# Shaping an antibody against a helix-turn-helix protein

A lysine projects from a helix in the middle of this binding site, with an arginine beside it and threonines, asparagines and hydrophobic loop residues nearby. It belongs to the target, an HTH cro/C1-type domain-containing protein.

Target sequence: MSERLANSLKDERARLNLTQADLATLVGVSRKTINTVENEVFVPSALLALKLAAALGKPVEAVFRVEYG

Starting antibody Fv: VH: QVQLVQSGAEVKKPGASVKVSCKASGYTSKYYFMHWVRQAPGQGLEWIGYIFSVDGDTYYNQKFKNRVTMTRDTSTSTAYMELSRLRSEDTAVYYCAREEVDPTEIFGTEIIWGQGTTLTVSS VL: DIQMTQSPSSLSASVGDRVTITCKASQSVTTILGSFLNWYQQKPGKAPKLLIYAASSLQSGVPSRFSGSGSGTDFTLTISPVQAEDFATYYCQQHKEDPETFGAGTKLELK

Backbone model:
Amino acid sequence: MSERLANSLKDERARLNLTQADLATLVGVSRKTINTVENEVFVPSALLALKLAAALGKPVEAVFRVEYG
Amino acid sequence: QVQLVQSGAEVKKPGASVKVSCKASGYTSKYYFMHWVRQAPGQGLEWIGYIFSVDGDTYYNQKFKNRVTMTRDTSTSTAYMELSRLRSEDTAVYYCAREEVDPTEIFGTEIIWGQGTTLTVSS
Amino acid sequence: DIQMTQSPSSLSASVGDRVTITCKASQSVTTILGSFLNWYQQKPGKAPKLLIYAASSLQSGVPSRFSGSGSGTDFTLTISPVQAEDFATYYCQQHKEDPETFGAGTKLELK
Repeated sequence: MSERLANSLKDERARLNLTQADLATLVGVSRKTINTVENEVFVPSALLALKLAAALGKPVEAVFRVEYG
Repeated sequence: QVQLVQSGAEVKKPGASVKVSCKASGYTSKYYFMHWVRQAPGQGLEWIGYIFSVDGDTYYNQKFKNRVTMTRDTSTSTAYMELSRLRSEDTAVYYCAREEVDPTEIFGTEIIWGQGTTLTVSS
Repeated sequence: DIQMTQSPSSLSASVGDRVTITCKASQSVTTILGSFLNWYQQKPGKAPKLLIYAASSLQSGVPSRFSGSGSGTDFTLTISPVQAEDFATYYCQQHKEDPETFGAGTKLELK
């Protein structure tokens, strides 16, 4: 079964009233990068995933998860 | 290698609209940002906006926000830019530029440009 | 919006010279994840061509006489040695923030 890195970025940033651009600024990437992660096109490095989770005030496993199939 | 072929030159009167197409051929990925950039005669490059292939999300330079619409047809690998309420200042060469998205890279390492479409707006 | 200021606006050089073009951003385009700065070459009547991405990474197929350096707000494109085919206009571009912006360009003229 193929693996993918699922995420709850959209819901978590909405909870904090953050736009994609706001989240991008907090973690030091472009808005395009946030959009590609949210759409599961770009698989972030561990560094970026940890920075995203920290910006959202959550442990990384609450924001990202491996899904099969 | 990917090639982008744009629609042909256009001559328009002020107040009209233009729709430019940009078709990708050759090896292509499904994941790209299509940018549109224009260059007035003798001037530098001006960014108009982009559209993301996956979800159709767009961002337009506020200079053009109420006059520009970008769309894409993923089944034909074609992107479109429509500019309305044309003015003589819109006379320029309009380029599409395809930024390929690599699932492992945060920088666009492949950016392919179309040949340009000349738009002349004159009364 | 991030404004990009290039200098010089034009310069003349001979084949074999070393040429340096600078680009200054009004705000940093560098983060811990890298520099969101590209360099393009454009010849008359042609579309731009990507030379350098991420401030210093050479695009595939671009000759090694082109190099990029810098970080934060200050960036440099160096051509050494200049060849006859390098006559063109060069643009920097930031893509850290929307709207993406280009410098005004630097025209390199061969003597």

Every structure and binding outcome here is computed, and none is measured. Binder residues are labelled heavy or light and numbered sequentially along each chain; all other residues are the target's. Each candidate is built on the best design so far, the current lead.

## CDR-L1 and the loops around it

Is heavy Val54→Thr + heavy Glu105→Asn + light Thr31→Asn + light Leu33→Phe affinity-enhancing, affinity-reducing or neutral?

Prediction: strongly affinity-reducing. In the current lead, heavy Val54 rests against target Asn39, heavy Glu105 grazes Phe42, light Thr31 hydrogen-bonds to the Gly28 backbone, and light Leu33 meets Val29 and Leu47. The candidate cannot be placed reliably on the target, so contacts cannot explain the loss.

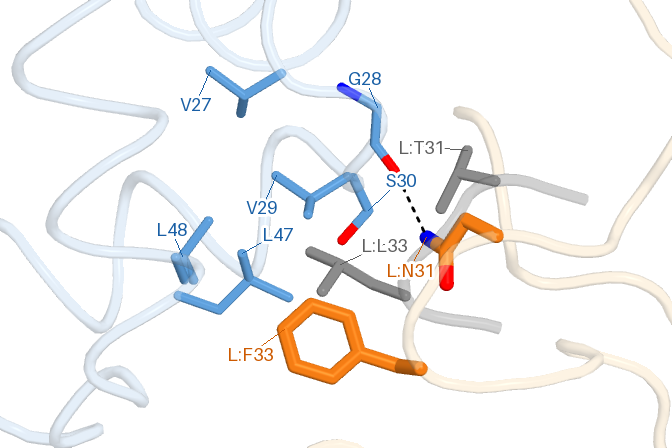
Light Leu33→Phe + light Thr31→Asn near target Gly28, Val29 and Leu47, with old side chains gray, new ones orange and target residues blue. These views use one predicted model apiece and draw its polar contacts as dashes; only those that persist from model to model count as bonds in the text.

Can you order light Phe36→Ser without worrying about losing binding?

Prediction: yes, binding should improve. Serine gives up the ring's contact with target Val29, and a few other contacts go, but heavy Phe107 now settles against Lys32, Thr33 and Thr36. Removing one ring may let another reach the helix. This candidate becomes the current lead.

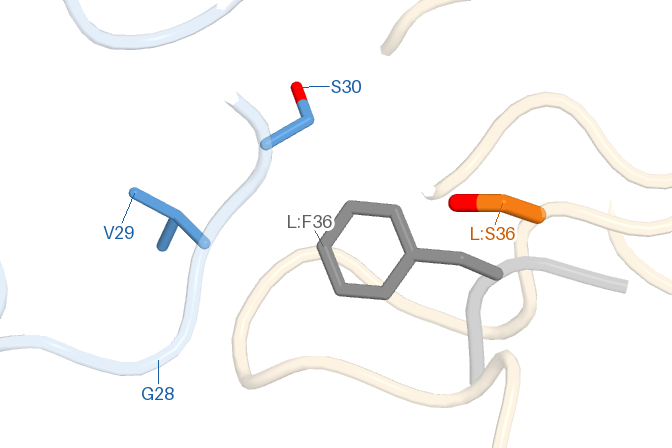
Light Phe36→Ser beside target Gly28, Val29 and Ser30.

## The central helix and its flanks

Is heavy Pro103→Arg + heavy Phe107→Ser + light Lys96→His + light Asp98→Gln expected to enhance or reduce affinity?

Prediction: reduce it. Heavy Arg103 keeps the backbone hydrogen bond to target Val43 and adds contacts with Glu40 and Val41, while light His96 meets Ser30. However, heavy Ser107 leaves the helix, and light Gln98 trades a salt bridge with Arg31 for packing against Lys32. Those losses may outweigh the gains.

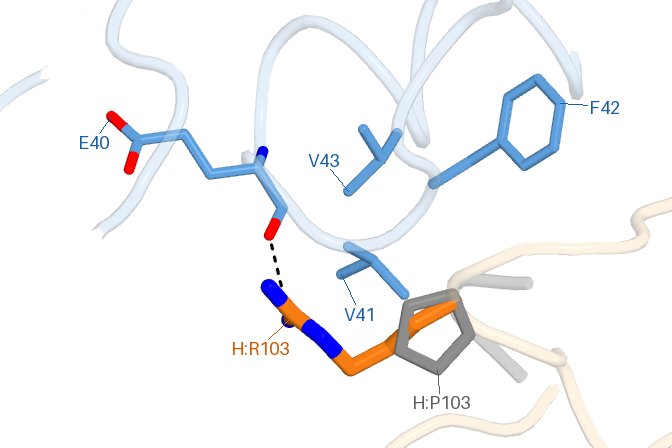
Heavy Pro103→Arg along target Glu40 to Val43.

Does heavy Phe52→His + light Thr31→Ile outperform the current lead at binding?

Prediction: no, it falls far short. Heavy Phe52 covers target Asn35, Thr36 and Asn39, whereas light Thr31 only brushes Gly28 and Val29. That makes the smaller, more polar ring a plausible cause, but the candidate has no dependable bound structure to check.

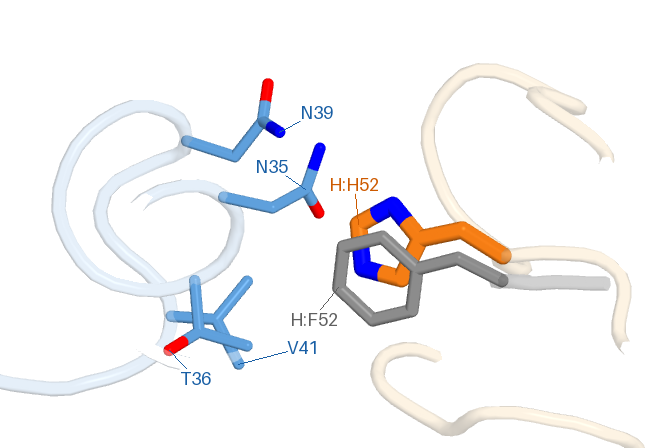
Heavy Phe52→His near target Asn35, Thr36 and Asn39.

Does binding survive heavy Tyr31→Phe + heavy Phe52→Leu + heavy Glu99→Asp + light Ile32→Phe intact?

Prediction: no, it weakens greatly. Heavy Phe31 still meets target Val41, heavy Asp99 still pairs with Lys32, and light Phe32 adds Val29 to its contacts. Heavy Leu52, though, reaches only Asn39, suggesting that a branched side chain covers this surface less well than a flat ring.

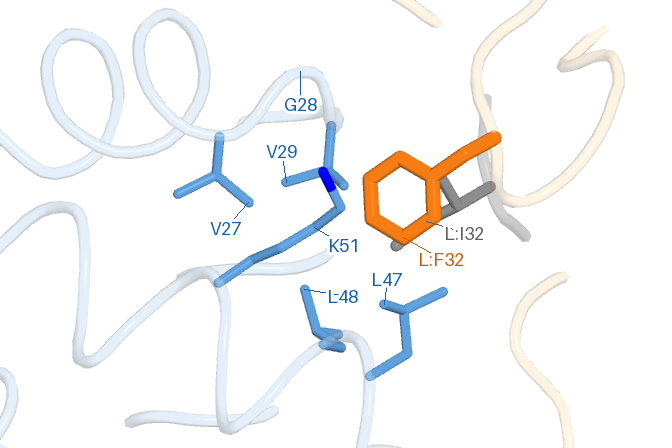
Light Ile32→Phe among target Val29, Leu47, Leu48 and Lys51.

Does heavy Glu99→Pro + heavy Phe107→Leu make a stronger binder than the current lead?

Prediction: no, a much weaker one. Proline cannot replace the salt bridge from heavy Glu99 to target Lys32, and heavy Leu107 loses the ring's hold on Lys32, Thr33 and Thr36. Light Asp98 picks up a salt bridge to Lys32, apparently too little to compensate.

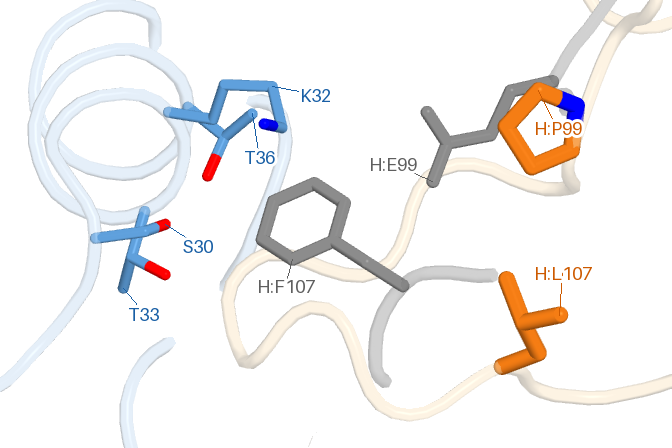
Heavy Glu99→Pro + heavy Phe107→Leu facing target Lys32, Thr33 and Thr36.

## Around target Phe42 and Val43

How would you categorise light Leu33→Phe: affinity-enhancing, affinity-reducing or neutral?

Prediction: affinity-reducing. The leucine lies against target Thr33 and Phe42, and the ring against Val29 and Phe42. Light Ile32 loses Leu47 and heavy Val101 loses Val41, so the extra bulk may disturb packing in this setting.

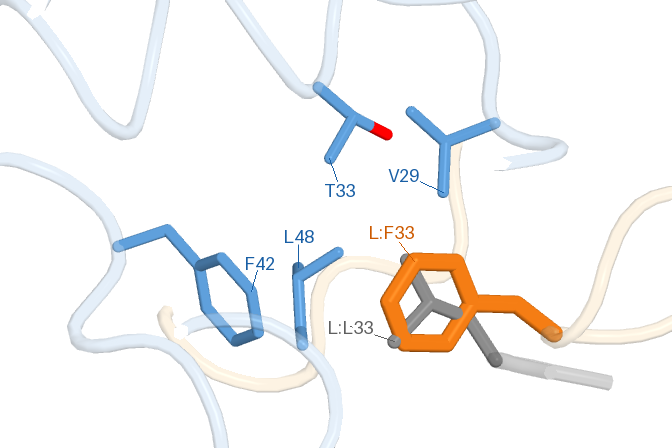
Light Leu33→Phe near target Val29, Thr33 and Phe42.

Should you expect heavy Thr104→Tyr to be safe for binding?

Prediction: yes, binding should improve. Threonine makes no lasting contact, while the longer tyrosine reaches target Val43, probably covering exposed hydrophobic surface. Heavy Phe52 also shifts from Asn35 to Val41. The edit is carried forward.

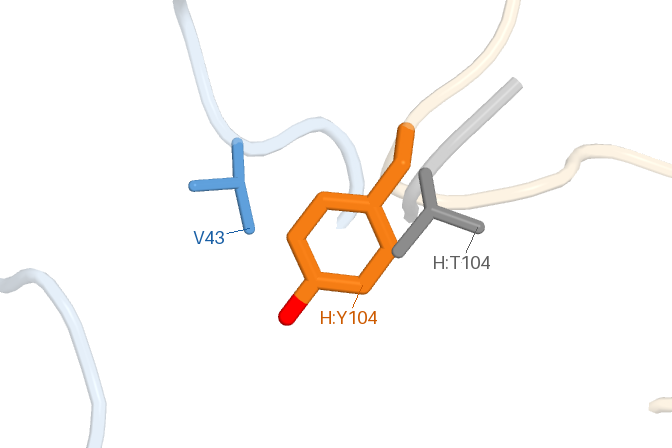
Heavy Thr104→Tyr beside target Val43.

With heavy Tyr104 in place, is light Leu33→Phe expected to enhance or reduce affinity?

Prediction: reduce it. The ring keeps target Phe42 and adds Val29 and Thr33, but neighbouring light Ile32 moves toward Gly28 and leaves Leu47 and Lys51. One residue's gain may come at its neighbour's expense.

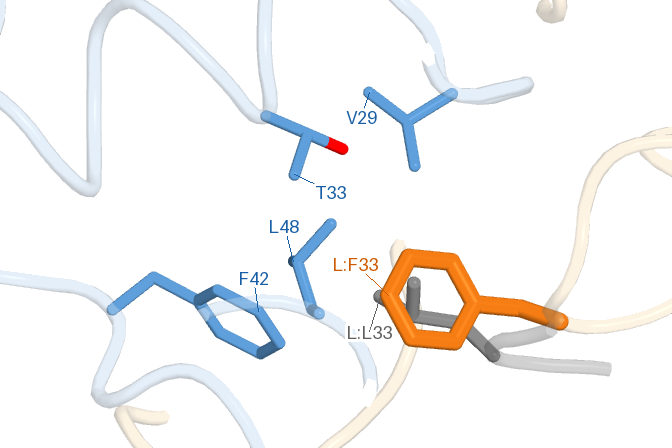
Light Leu33→Phe with target Val29, Thr33, Phe42 and Leu48.

## The loops at either end of the helix

Does light Lys96→His outperform the current lead?

Prediction: no, it underperforms. Both side chains only skim target Ser30, so the contacts do not explain the drop.

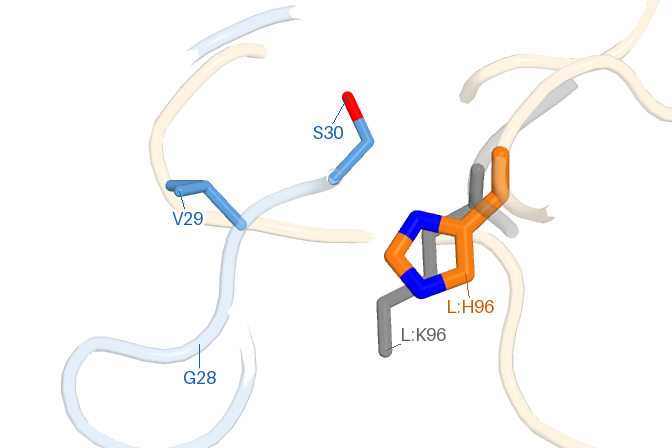
Light Lys96→His near target Val29 and Ser30.

Does binding come through heavy Phe52→Asn + heavy Asp102→Gly intact?

Prediction: no, it weakens sharply. Heavy Asn52 offers a hydrogen bond to target Asn35 in place of packing across Thr36, Asn39 and Val41. Heavy position 102 stays at the fringe, though glycine may loosen its loop. Either edit could contribute.

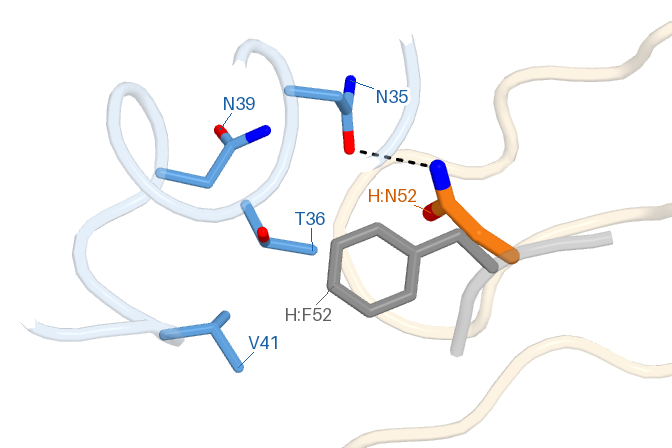
Heavy Phe52→Asn facing target Asn35, Thr36, Asn39 and Val41.

Is heavy Ile106→Leu + light Ser36→Phe + light Gln59→Ala + light Lys96→Leu a stronger binder than the current lead?

Prediction: yes, stronger. The old residues make little or no contact. Now heavy Leu106 meets target Thr33 and Phe42, light Phe36 and light Leu96 both meet Val29, and light Ala59 stays clear. Heavy Phe107 loses Lys32 and Thr33, which suggests an alternative packing arrangement that suits the restored light Phe36. All four edits are carried forward, with no way to divide the credit.

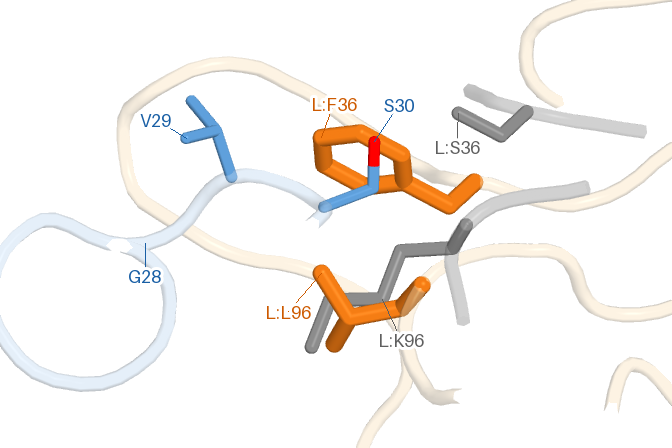
Light Lys96→Leu + light Ser36→Phe around target Gly28, Val29 and Ser30.

Is heavy Tyr31→Phe affinity-enhancing, affinity-reducing or neutral?

Prediction: about neutral. Either ring rests on target Val41, so the hydroxyl seems dispensable. The current lead keeps tyrosine.

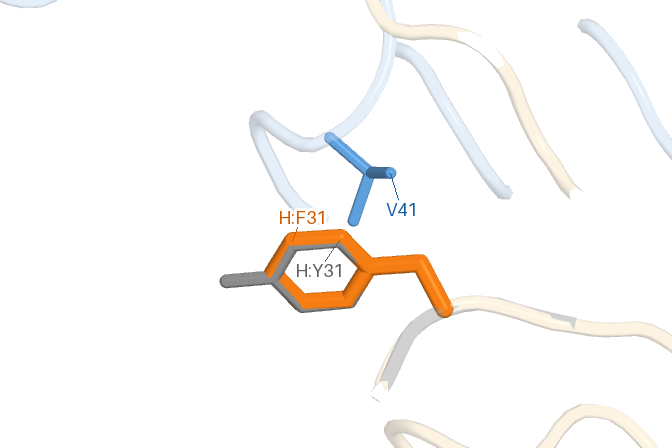
Heavy Tyr31→Phe beside target Val41.

Can you order light Leu33→Gln + light Phe36→Tyr without fear of losing binding?

Prediction: yes, binding should hold steady. Both positions keep target Val29. Light Gln33 loses Lys51, while light Tyr36 adds a hydrogen bond to the Gly28 backbone, perhaps an even trade. The current lead is unchanged.

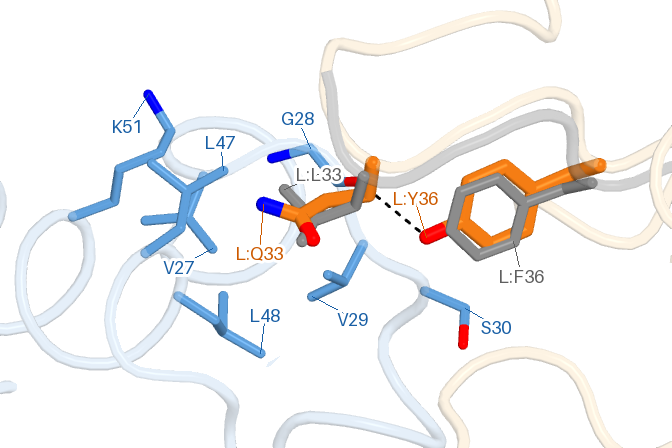
Light Leu33→Gln + light Phe36→Tyr near target Gly28, Val29 and Lys51.

## The target's asparagines and hydrophobic patches

Is heavy Asp55→His + light Ile32→Leu expected to enhance or reduce affinity?

Prediction: reduce it. Heavy Asp55 hydrogen-bonds to target Asn35 and Asn39, whereas histidine merely grazes Asn39. Heavy Asp57 also loses its salt bridge to Arg31, and light Leu32 meets Leu47 instead of Lys51. The disrupted polar network is a plausible cause.

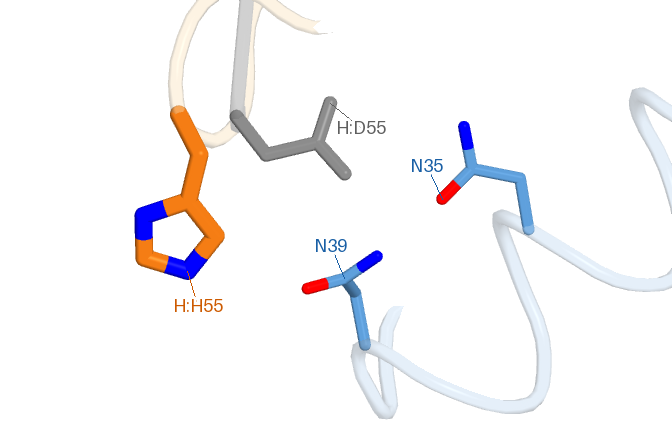
Heavy Asp55→His beside target Asn35 and Asn39.

Does heavy Asp55→Asn + heavy Leu106→Ile outperform the current lead?

Prediction: no, it underperforms by a wide margin. Heavy Asn55 keeps the hydrogen bond to target Asn35 but loses Asn39, while heavy Ile106 retains Thr33 and Phe42 and adds Val29. A carboxylate may bridge two amides better than asparagine does, though these modest changes hardly explain so large a drop.

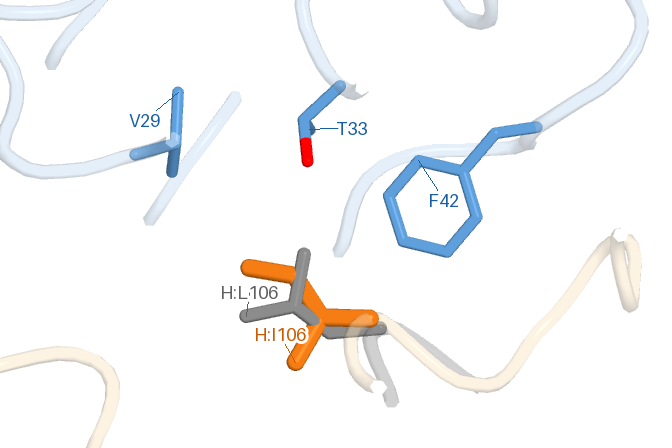
Heavy Leu106→Ile among target Val29, Thr33 and Phe42.

Does binding survive heavy Phe33→Tyr + light Leu33→Phe intact?

Prediction: yes, and it improves. Heavy Tyr33 stays against target Lys32 and exchanges Thr36 packing for a hydrogen bond to Asn35. Light Phe33 keeps Val29 and Lys51 and adds Leu47 and Leu48. In its unfavorable solo appearances that ring sits by Phe42, so its new location may suit it better, or heavy Tyr33 may supply the gain. Both edits are kept.

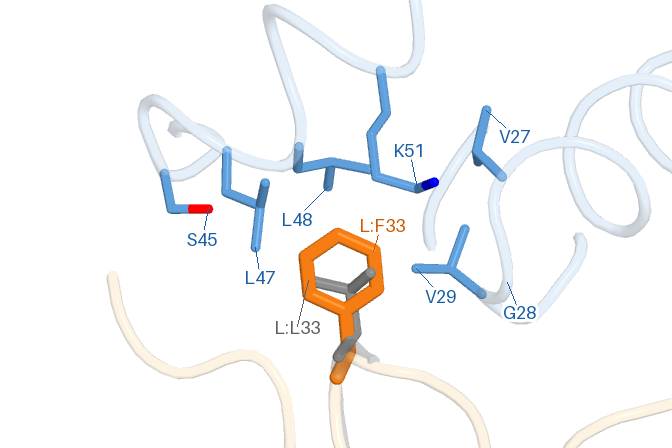
Light Leu33→Phe against target Val29, Leu47, Leu48 and Lys51.

## The whole interface

This last candidate is the best overall, with far stronger predicted binding than the start. It differs by heavy Phe33→Tyr + heavy Thr104→Tyr + heavy Ile106→Leu + light Leu33→Phe + light Gln59→Ala + light Lys96→Leu.

Final design: VH: QVQLVQSGAEVKKPGASVKVSCKASGYTSKYYYMHWVRQAPGQGLEWIGYIFSVDGDTYYNQKFKNRVTMTRDTSTSTAYMELSRLRSEDTAVYYCAREEVDPYELFGTEIIWGQGTTLTVSS VL: DIQMTQSPSSLSASVGDRVTITCKASQSVTTIFGSFLNWYQQKPGKAPKLLIYAASSLASGVPSRFSGSGSGTDFTLTISPVQAEDFATYYCQQHLEDPETFGAGTKLELK

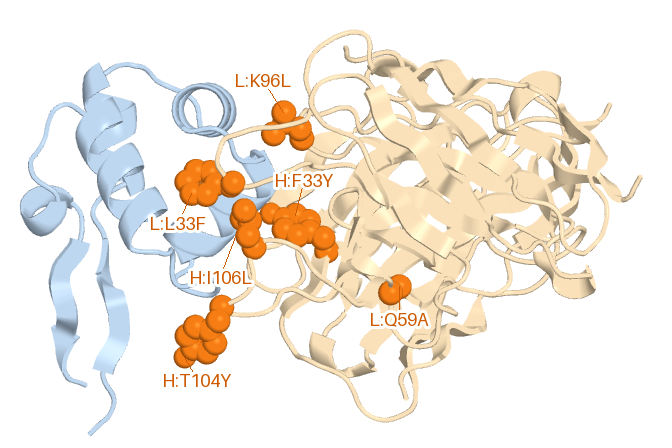
The final complex, with the target pale blue, the binder pale orange and side chains that differ from the start as orange spheres.

The predictions favor acidic partners for the target's basic pair: heavy Glu99 and light Glu100 for Lys32, and heavy Asp57 and light Asp98 for Arg31. Along the same helix, they favor heavy Asp55 bridging Asn35 and Asn39, with aromatic rings at heavy positions 33, 50 and 52.

Around that centre, they favor hydrophobic cover. Heavy Tyr104 lies on Val43 beside the backbone hydrogen bond from heavy Pro103, heavy Leu106 meets Thr33 and Phe42, and either tyrosine or phenylalanine at heavy position 31 serves Val41. Light Phe33, light Phe36 and light Leu96 surround Val29, although the value of those two rings appears to depend on their neighbours.

The predictions disfavor histidine at light position 96, a ring at light position 33 where it lands beside Phe42, and every candidate that replaces heavy Phe52, heavy Asp55 or heavy Glu99, though none of those three is edited alone.